A nanobody against a Bacillota phage protein

The nanobody covers a largely helical surface on a phage protein from Bacillota. Several helices, a connecting loop and the end of the chain contribute to this patch, which mixes nonpolar side chains with polar ones and exposed backbone.

Target sequence: MEIQVDKTLNMVDKIVNNITVDLNDEMQRQILAGYIFGVLNGLAYEESVSALDVKAIMIRIAIEKLNYETKAATELVDFLIESTKKEFHPTMNAIIHRGISAYYLYLEEKYADIRTDFTDIITVIKSS

Starting nanobody sequence: QVQLQESGGGLVQAGGSLRLSCAASGSISSNYSMGWYRQAPGKQRELVAVIVGRMTVYADSVKGRFTISRDNAKNTVYLQMDSLRPEDTAVYYCNAQKLLNPDDNYWGQGTQVTVSS

Predicted starting complex, target first:
Amino acid sequence: MEIQVDKTLNMVDKIVNNITVDLNDEMQRQILAGYIFGVLNGLAYEESVSALDVKAIMIRIAIEKLNYETKAATELVDFLIESTKKEFHPTMNAIIHRGISAYYLYLEEKYADIRTDFTDIITVIKSS
Amino acid sequence: QVQLQESGGGLVQAGGSLRLSCAASGSISSNYSMGWYRQAPGKQRELVAVIVGRMTVYADSVKGRFTISRDNAKNTVYLQMDSLRPEDTAVYYCNAQKLLNPDDNYWGQGTQVTVSS
Repeated sequence: MEIQVDKTLNMVDKIVNNITVDLNDEMQRQILAGYIFGVLNGLAYEESVSALDVKAIMIRIAIEKLNYETKAATELVDFLIESTKKEFHPTMNAIIHRGISAYYLYLEEKYADIRTDFTDIITVIKSS
Repeated sequence: QVQLQESGGGLVQAGGSLRLSCAASGSISSNYSMGWYRQAPGKQRELVAVIVGRMTVYADSVKGRFTISRDNAKNTVYLQMDSLRPEDTAVYYCNAQKLLNPDDNYWGQGTQVTVSS
């Protein structure tokens, strides 16, 4: 089944517009990238979207919404795909799974819960 | 260039405890995910636990028995292993991974943990 690009980009915009993130902080940008990739995987599961289509739109999102240059976006998405295996990168895997859950919060229009969830991730990773 | 040195392995009776340490040297930052993997003879290397900041991830098989912690001032990560079982017998490897850029992925040489029944 082909992904509906405009619907997917609008979903990502709604999520990003309801969270607080500093894209100049590389750690926050990486966490957001993993989170959004998780959201896309939730959508892809529910709508039977191919892994190839998920990869393509995630690269586009990284460039257009997260300010990655093309080469960096490709490398990021390859890393995120590998991180779907818990053993590869357990921390990013956990972030991706939080994003999968956030897709279902999005379907229920629970944007305040998404904001809280994302802020908690940032807080926990940055705390010493 | 990062070097990781494990210590604290050894022989222990089932139900006992051990504490592993991994000291990092070189240019390592607080945004590295640090932790432990293990490999038993004839098995694939498997996750044990990792930590970045206060975020921890555990393998299901060790959750509730093992506790990972980190002292950033000493660039050292610890694994407290309680209620040890014979199936915990393995070489334990320290690992440091940057949150992004998989090329910054470092391994220690390993330390043997043997749990006798």

All structures and binding effects here are computed rather than measured, so they may be mistaken. Residues are numbered sequentially along each chain, without an antibody numbering scheme.

At the start, the nanobody's CDR1 reaches target Met27 and Thr91, and its CDR2 lies across Pro90, Thr91, Val124 and Ile125. Framework residues meet the target loop at Lys86 and Glu87, while CDR3 extends from His89 toward Gln30 and Phe79. Each mutant is made from the working design, the best so far, and compared with it.

Problem: What happens when the nanobody takes Ala59 to Tyr in CDR2 together with Leu99 to Ser in CDR3?

Solution: Predicted binding is greatly reduced. Ala59 only grazes target Lys86, whereas Leu99 rests against target Gln30, Thr91 and Met92. The mutant cannot be placed reliably on the target, so its contacts are unknown. Serine may give up useful nonpolar contact, or tyrosine may crowd the loop, but the effects cannot be separated.

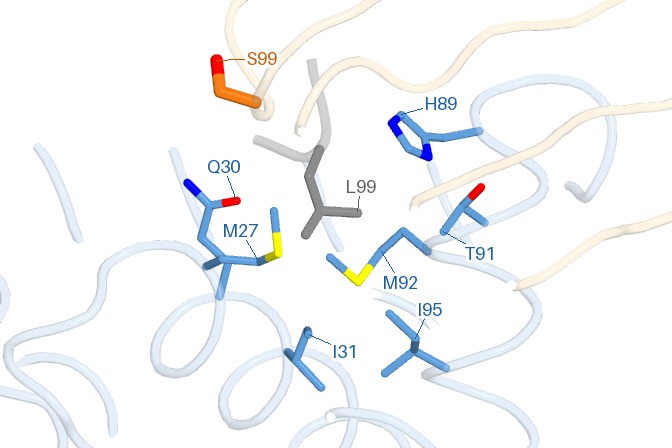
Leu99 to Ser, overlaid on the earlier pose near target Gln30, Thr91 and Met92, with the old side chain gray, the new one orange and target residues blue. Throughout, dashed lines are the polar contacts of just the one model drawn; the text counts only contacts that most of the models share.

Problem: How does the nanobody fare with Gly53 to Glu in CDR2 and Leu100 to Val in CDR3?

Solution: Computed binding goes down sharply, and no dependable pose emerges. Gly53 sits at the fringe of target Val124, Ile125 and Ser127. Leu100 touches target Gln30, Leu76 and Phe79, and its backbone hydrogen-bonds to Gln30. Glutamate adds bulk and charge where there was no side chain, and valine branches close to the backbone. Either could be responsible.

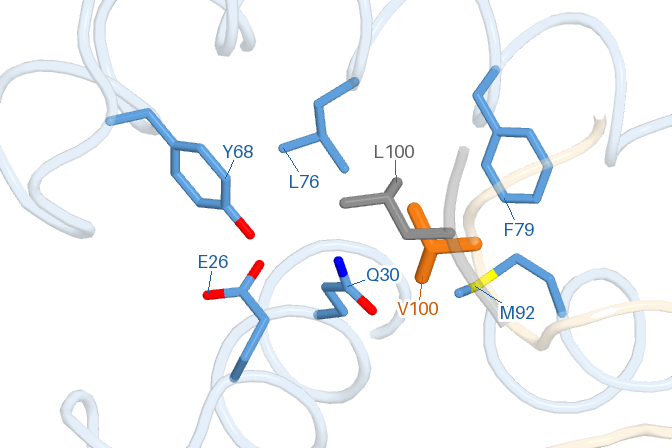
Leu100 to Val, with target Gln30, Leu76 and Phe79.

Problem: What does Met55 to Lys do in CDR2?

Solution: Predicted binding is much reduced. Met55 lies against target Val124 and Ile125, while the lysine mutant has no trustworthy placement. Both side chains are long and flexible, so the likely difficulty is bringing a positive charge onto a greasy patch.

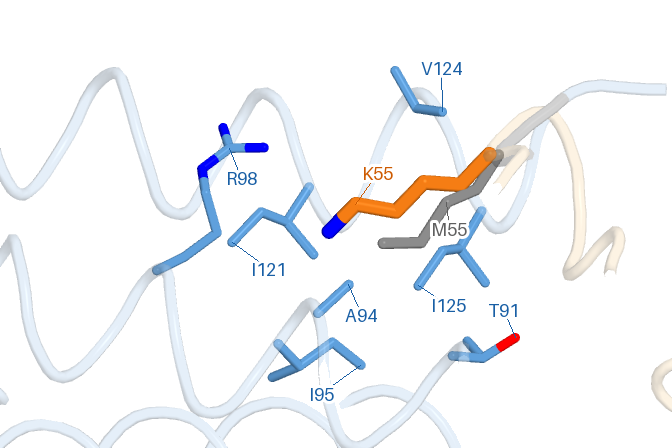
Met55 to Lys, overlaid on the earlier pose near target Arg98, Val124 and Ile125.

Problem: What follows from Val57 to Gly, also in CDR2?

Solution: There is a large drop in computed binding. Val57 leans on the ring of target Pro90, and with glycine the pose becomes uncertain. Removing the side chain probably uncovers the proline and may also loosen the nanobody's backbone.

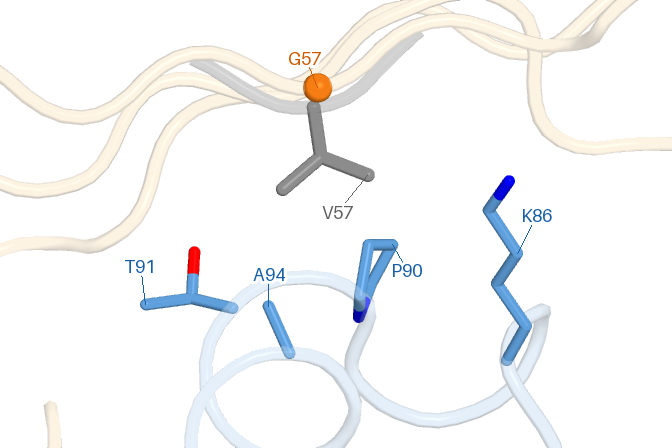
Val57 to Gly, overlaid on the earlier pose near target Lys86 and Pro90.

Problem: How does Gln97 to His in CDR3 affect the design?

Solution: Predicted binding is reduced by a wide margin. Gln97 hydrogen-bonds to the backbone of target Phe88 and lies alongside His89. Histidine can also form hydrogen bonds, but its rigid ring may not fit where the flexible amide does. The mutant gives no reliable pose against which to check this.

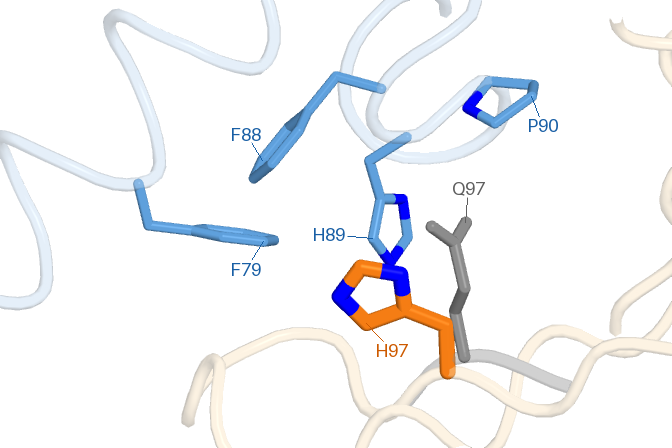
Gln97 to His, with target Phe88 and His89.

Problem: What comes of pairing Val50 to Ser in CDR2 with Pro102 to Met in CDR3?

Solution: Computed binding goes down. Ser50 still touches target Pro90, as valine does, but Met102 meets target Phe88 instead of proline's partner, Phe79. The nanobody's Met55 also loses target Val124. A more polar cover for Pro90 or a floppier CDR3 could explain the decline, though neither mutation is tested alone.

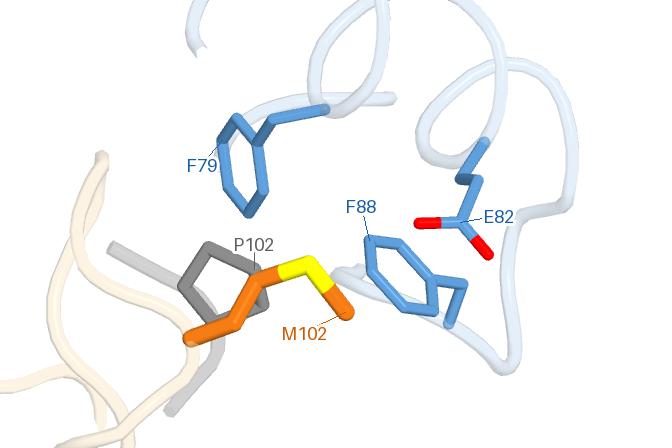
Pro102 to Met, with target Phe79 and Phe88.

Problem: What is the effect of Val57 to Ala in CDR2?

Solution: Predicted binding is strongly reduced, and the starting sequence remains the working design. Valine's contact with target Pro90 gives way to an unresolved pose. Alanine lacks glycine's unusual flexibility, so the two results together suggest that the missing nonpolar bulk matters.

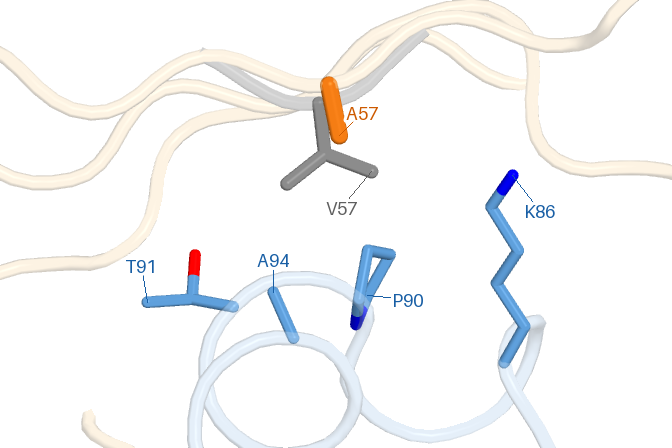
Val57 to Ala, overlaid on the earlier pose near target Pro90 and Ala94.

Problem: How does the design respond to Ser33 to Tyr in CDR1?

Solution: Computed binding goes down steeply. Ser33 hydrogen-bonds to target Thr91, whereas the tyrosine mutant finds no convincing position on the target. Tyrosine retains a hydroxyl but holds it at the far end of a large ring, probably too far out for this close approach.

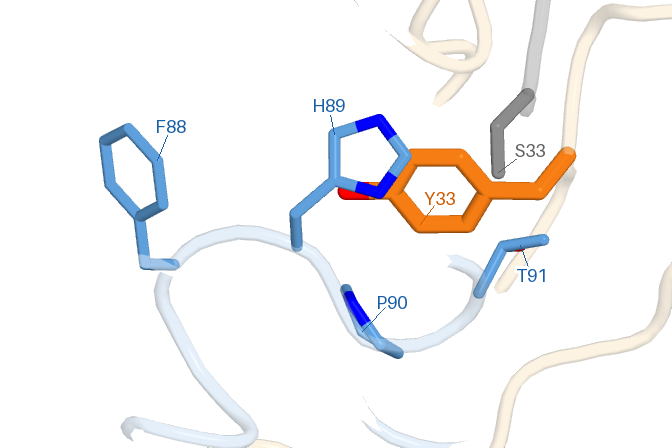
Ser33 to Tyr, with target Pro90 and Thr91.

Problem: What does Leu100 to Ser do in CDR3?

Solution: Predicted binding is improved, and this mutant becomes the working design. Leucine's backbone hydrogen bond to target Gln30 and its contact with Leu76 disappear, leaving serine only brushing Gln30 and Phe79. These contacts do not explain the gain. Perhaps a small polar residue lets the loop settle more comfortably.

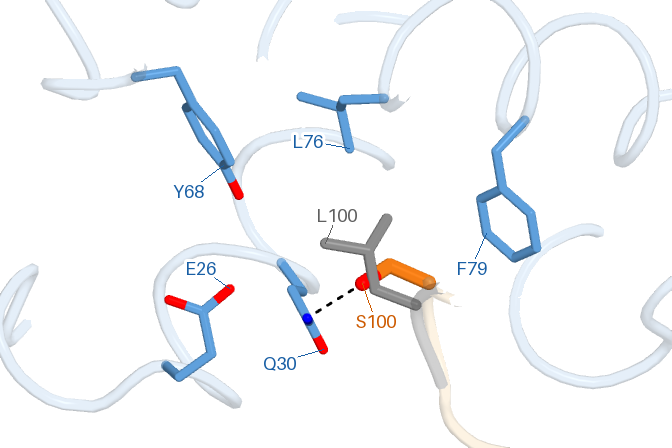
Leu100 to Ser, with target Gln30, Leu76 and Phe79.

Problem: What happens when CDR3 takes both Gln97 to Glu and Ser100 to Asn?

Solution: A large fall in computed binding follows, so Gln97 and Ser100 stay. In the working design, Gln97 sits against target His89 and Ser100 skims Gln30 and Phe79, but the mutant's pose is too uncertain to read. Glutamate replaces a hydrogen-bond donor with a negative charge, and asparagine adds bulk. Their shares in the loss are unknown.

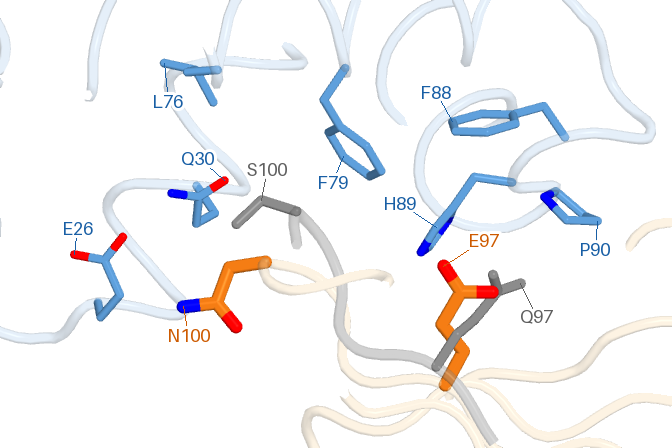
Ser100 to Asn and Gln97 to Glu, with target Gln30, Phe79, Phe88 and His89.

Problem: How does Val57 to Ser in CDR2 turn out?

Solution: Predicted binding is greatly reduced. Serine leaves target Pro90 and makes only glancing contact with Lys86. The nanobody shifts: its framework residues Tyr37 and Leu47 lose their hydrogen bonds to target Glu87, and its Pro102 leaves target Phe79. With the glycine and alanine results, this suggests that valine's grip on Pro90 helps position the whole binder.

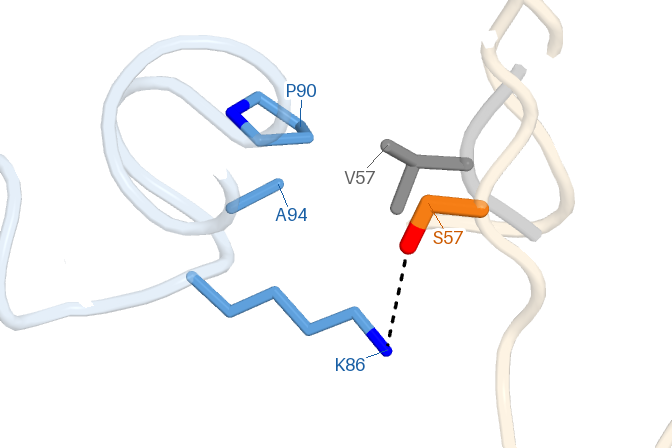
Val57 to Ser, with target Lys86 and Pro90.

Problem: What results from Val52 to Leu in CDR2?

Solution: Computed binding goes up, and Leu52 joins Ser100 in the working design. Leucine touches the same target residues as valine, Thr91 and Ile125, and its extra carbon may fill the space between them better. Elsewhere, the nanobody's Arg54 gains a hydrogen bond to target Ser127, and its Leu99 gains contact with target Met92 and Ile95.

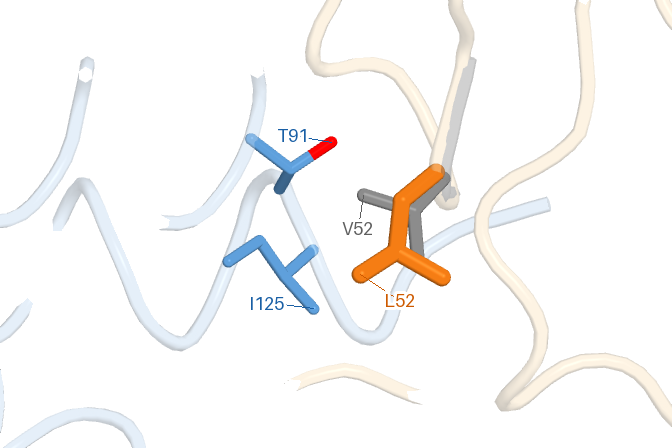
Val52 to Leu, with target Thr91 and Ile125.

Problem: What do Ser30 to Asp in CDR1 and Met55 to Phe in CDR2 do together?

Solution: Predicted binding is improved, and both mutations are carried forward. Ser30 has no consistent target contact, and Asp30 just reaches target Met27. Met55 by now touches only target Ile125, whereas Phe55 spreads over Thr91, Ala94, Val124 and Ile125. The nanobody's Arg54 trades its hydrogen bond to target Ser127 for one to the backbone of Ser128, and its Leu99 loses target Thr91 and Ile95. A broad ring on a nonpolar patch is a plausible source of the gain, but its effect is not isolated from the aspartate's.

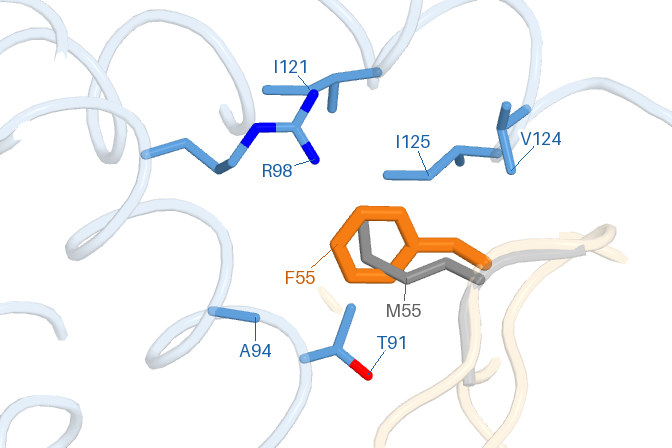
Met55 to Phe, with target Thr91, Ala94, Val124 and Ile125.

Problem: How does the working design take Leu99 to Gln in CDR3?

Solution: Computed binding goes down a long way. Leu99 nestles against target Ile31 and Met92, with a backbone hydrogen bond to Gln30. Glutamine keeps Met92 but swaps Ile31 for Met27, and its backbone bonds to His89 instead. The nanobody's Arg54 also loses its bond to target Ser128. A polar amide probably suits these greasy neighbors poorly, which would also fit the earlier mutant containing Ser99.

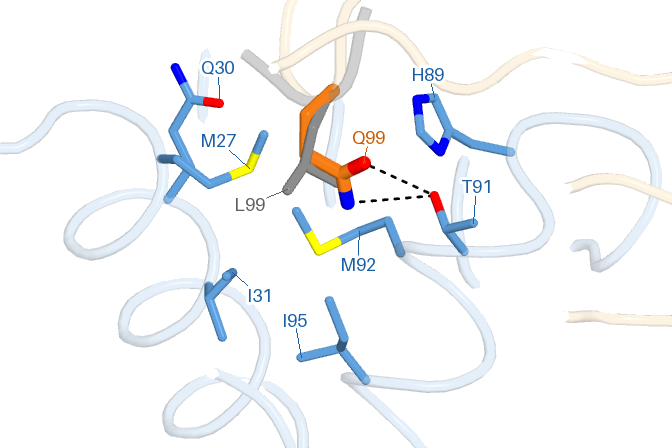
Leu99 to Gln, with target Met27, Gln30, Ile31, His89 and Met92.

Problem: What is the effect of Leu52 to Gln in CDR2?

Solution: Predicted binding is much reduced. Glutamine holds on to target Ile125 but loses Thr91. In the nanobody, Phe55 parts from target Val124, Arg54 switches from Ser128 back to Ser127, and Leu99 regains Thr91. Since valine and leucine both fare better, this position appears to need nonpolar character as well as length.

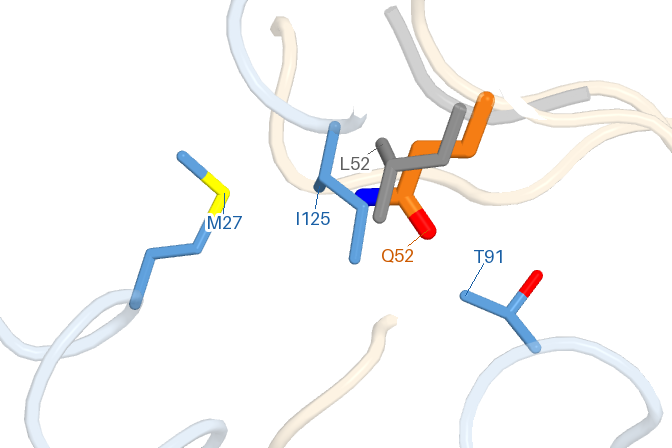
Leu52 to Gln, with target Thr91 and Ile125.

The best design overall carries Ser30 to Asp, Val52 to Leu, Met55 to Phe and Leu100 to Ser. Its predicted binding is greatly improved over the start, and its interface is modelled with confidence.

Final nanobody sequence: QVQLQESGGGLVQAGGSLRLSCAASGSISDNYSMGWYRQAPGKQRELVAVILGRFTVYADSVKGRFTISRDNAKNTVYLQMDSLRPEDTAVYYCNAQKLSNPDDNYWGQGTQVTVSS

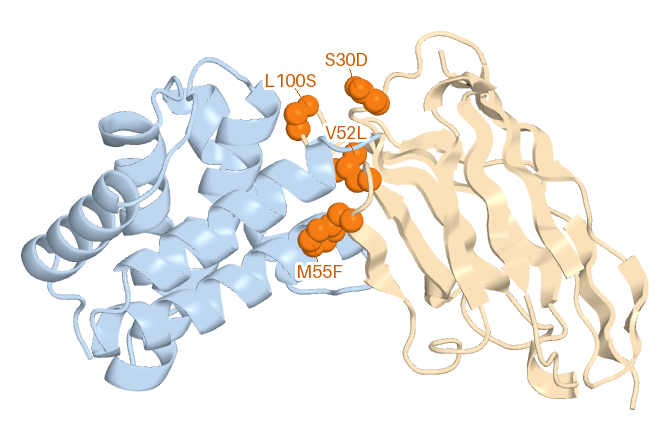
The whole final complex, with the target pale blue, the nanobody pale orange and the side chains that differ from the start as orange spheres.

The predictions favor nonpolar side chains at the heart of the interface: the nanobody's Val50 and Val57 over target Pro90, Leu52 against Thr91 and Ile125, and Leu99 beside Ile31 and Met92. Phe55 covers the target patch around Ala94, Val124 and Ile125, although it shares its credit with Asp30.

Around these, they favor a small Ser33 bonded to target Thr91, a neutral Gln97 along Phe88 and His89, and serine over leucine at nanobody position 100. The final model also relies on hydrogen bonds from the nanobody's Tyr37, Leu47, Tyr58 and Lys98 to the target loop from Lys86 to His89, and from its Arg54 to the end of the target chain. The changes to avoid, by these predictions, are shrinking Val57, putting glutamine at 52 or 99 or lysine at 55, and placing tyrosine at 33 or histidine at 97.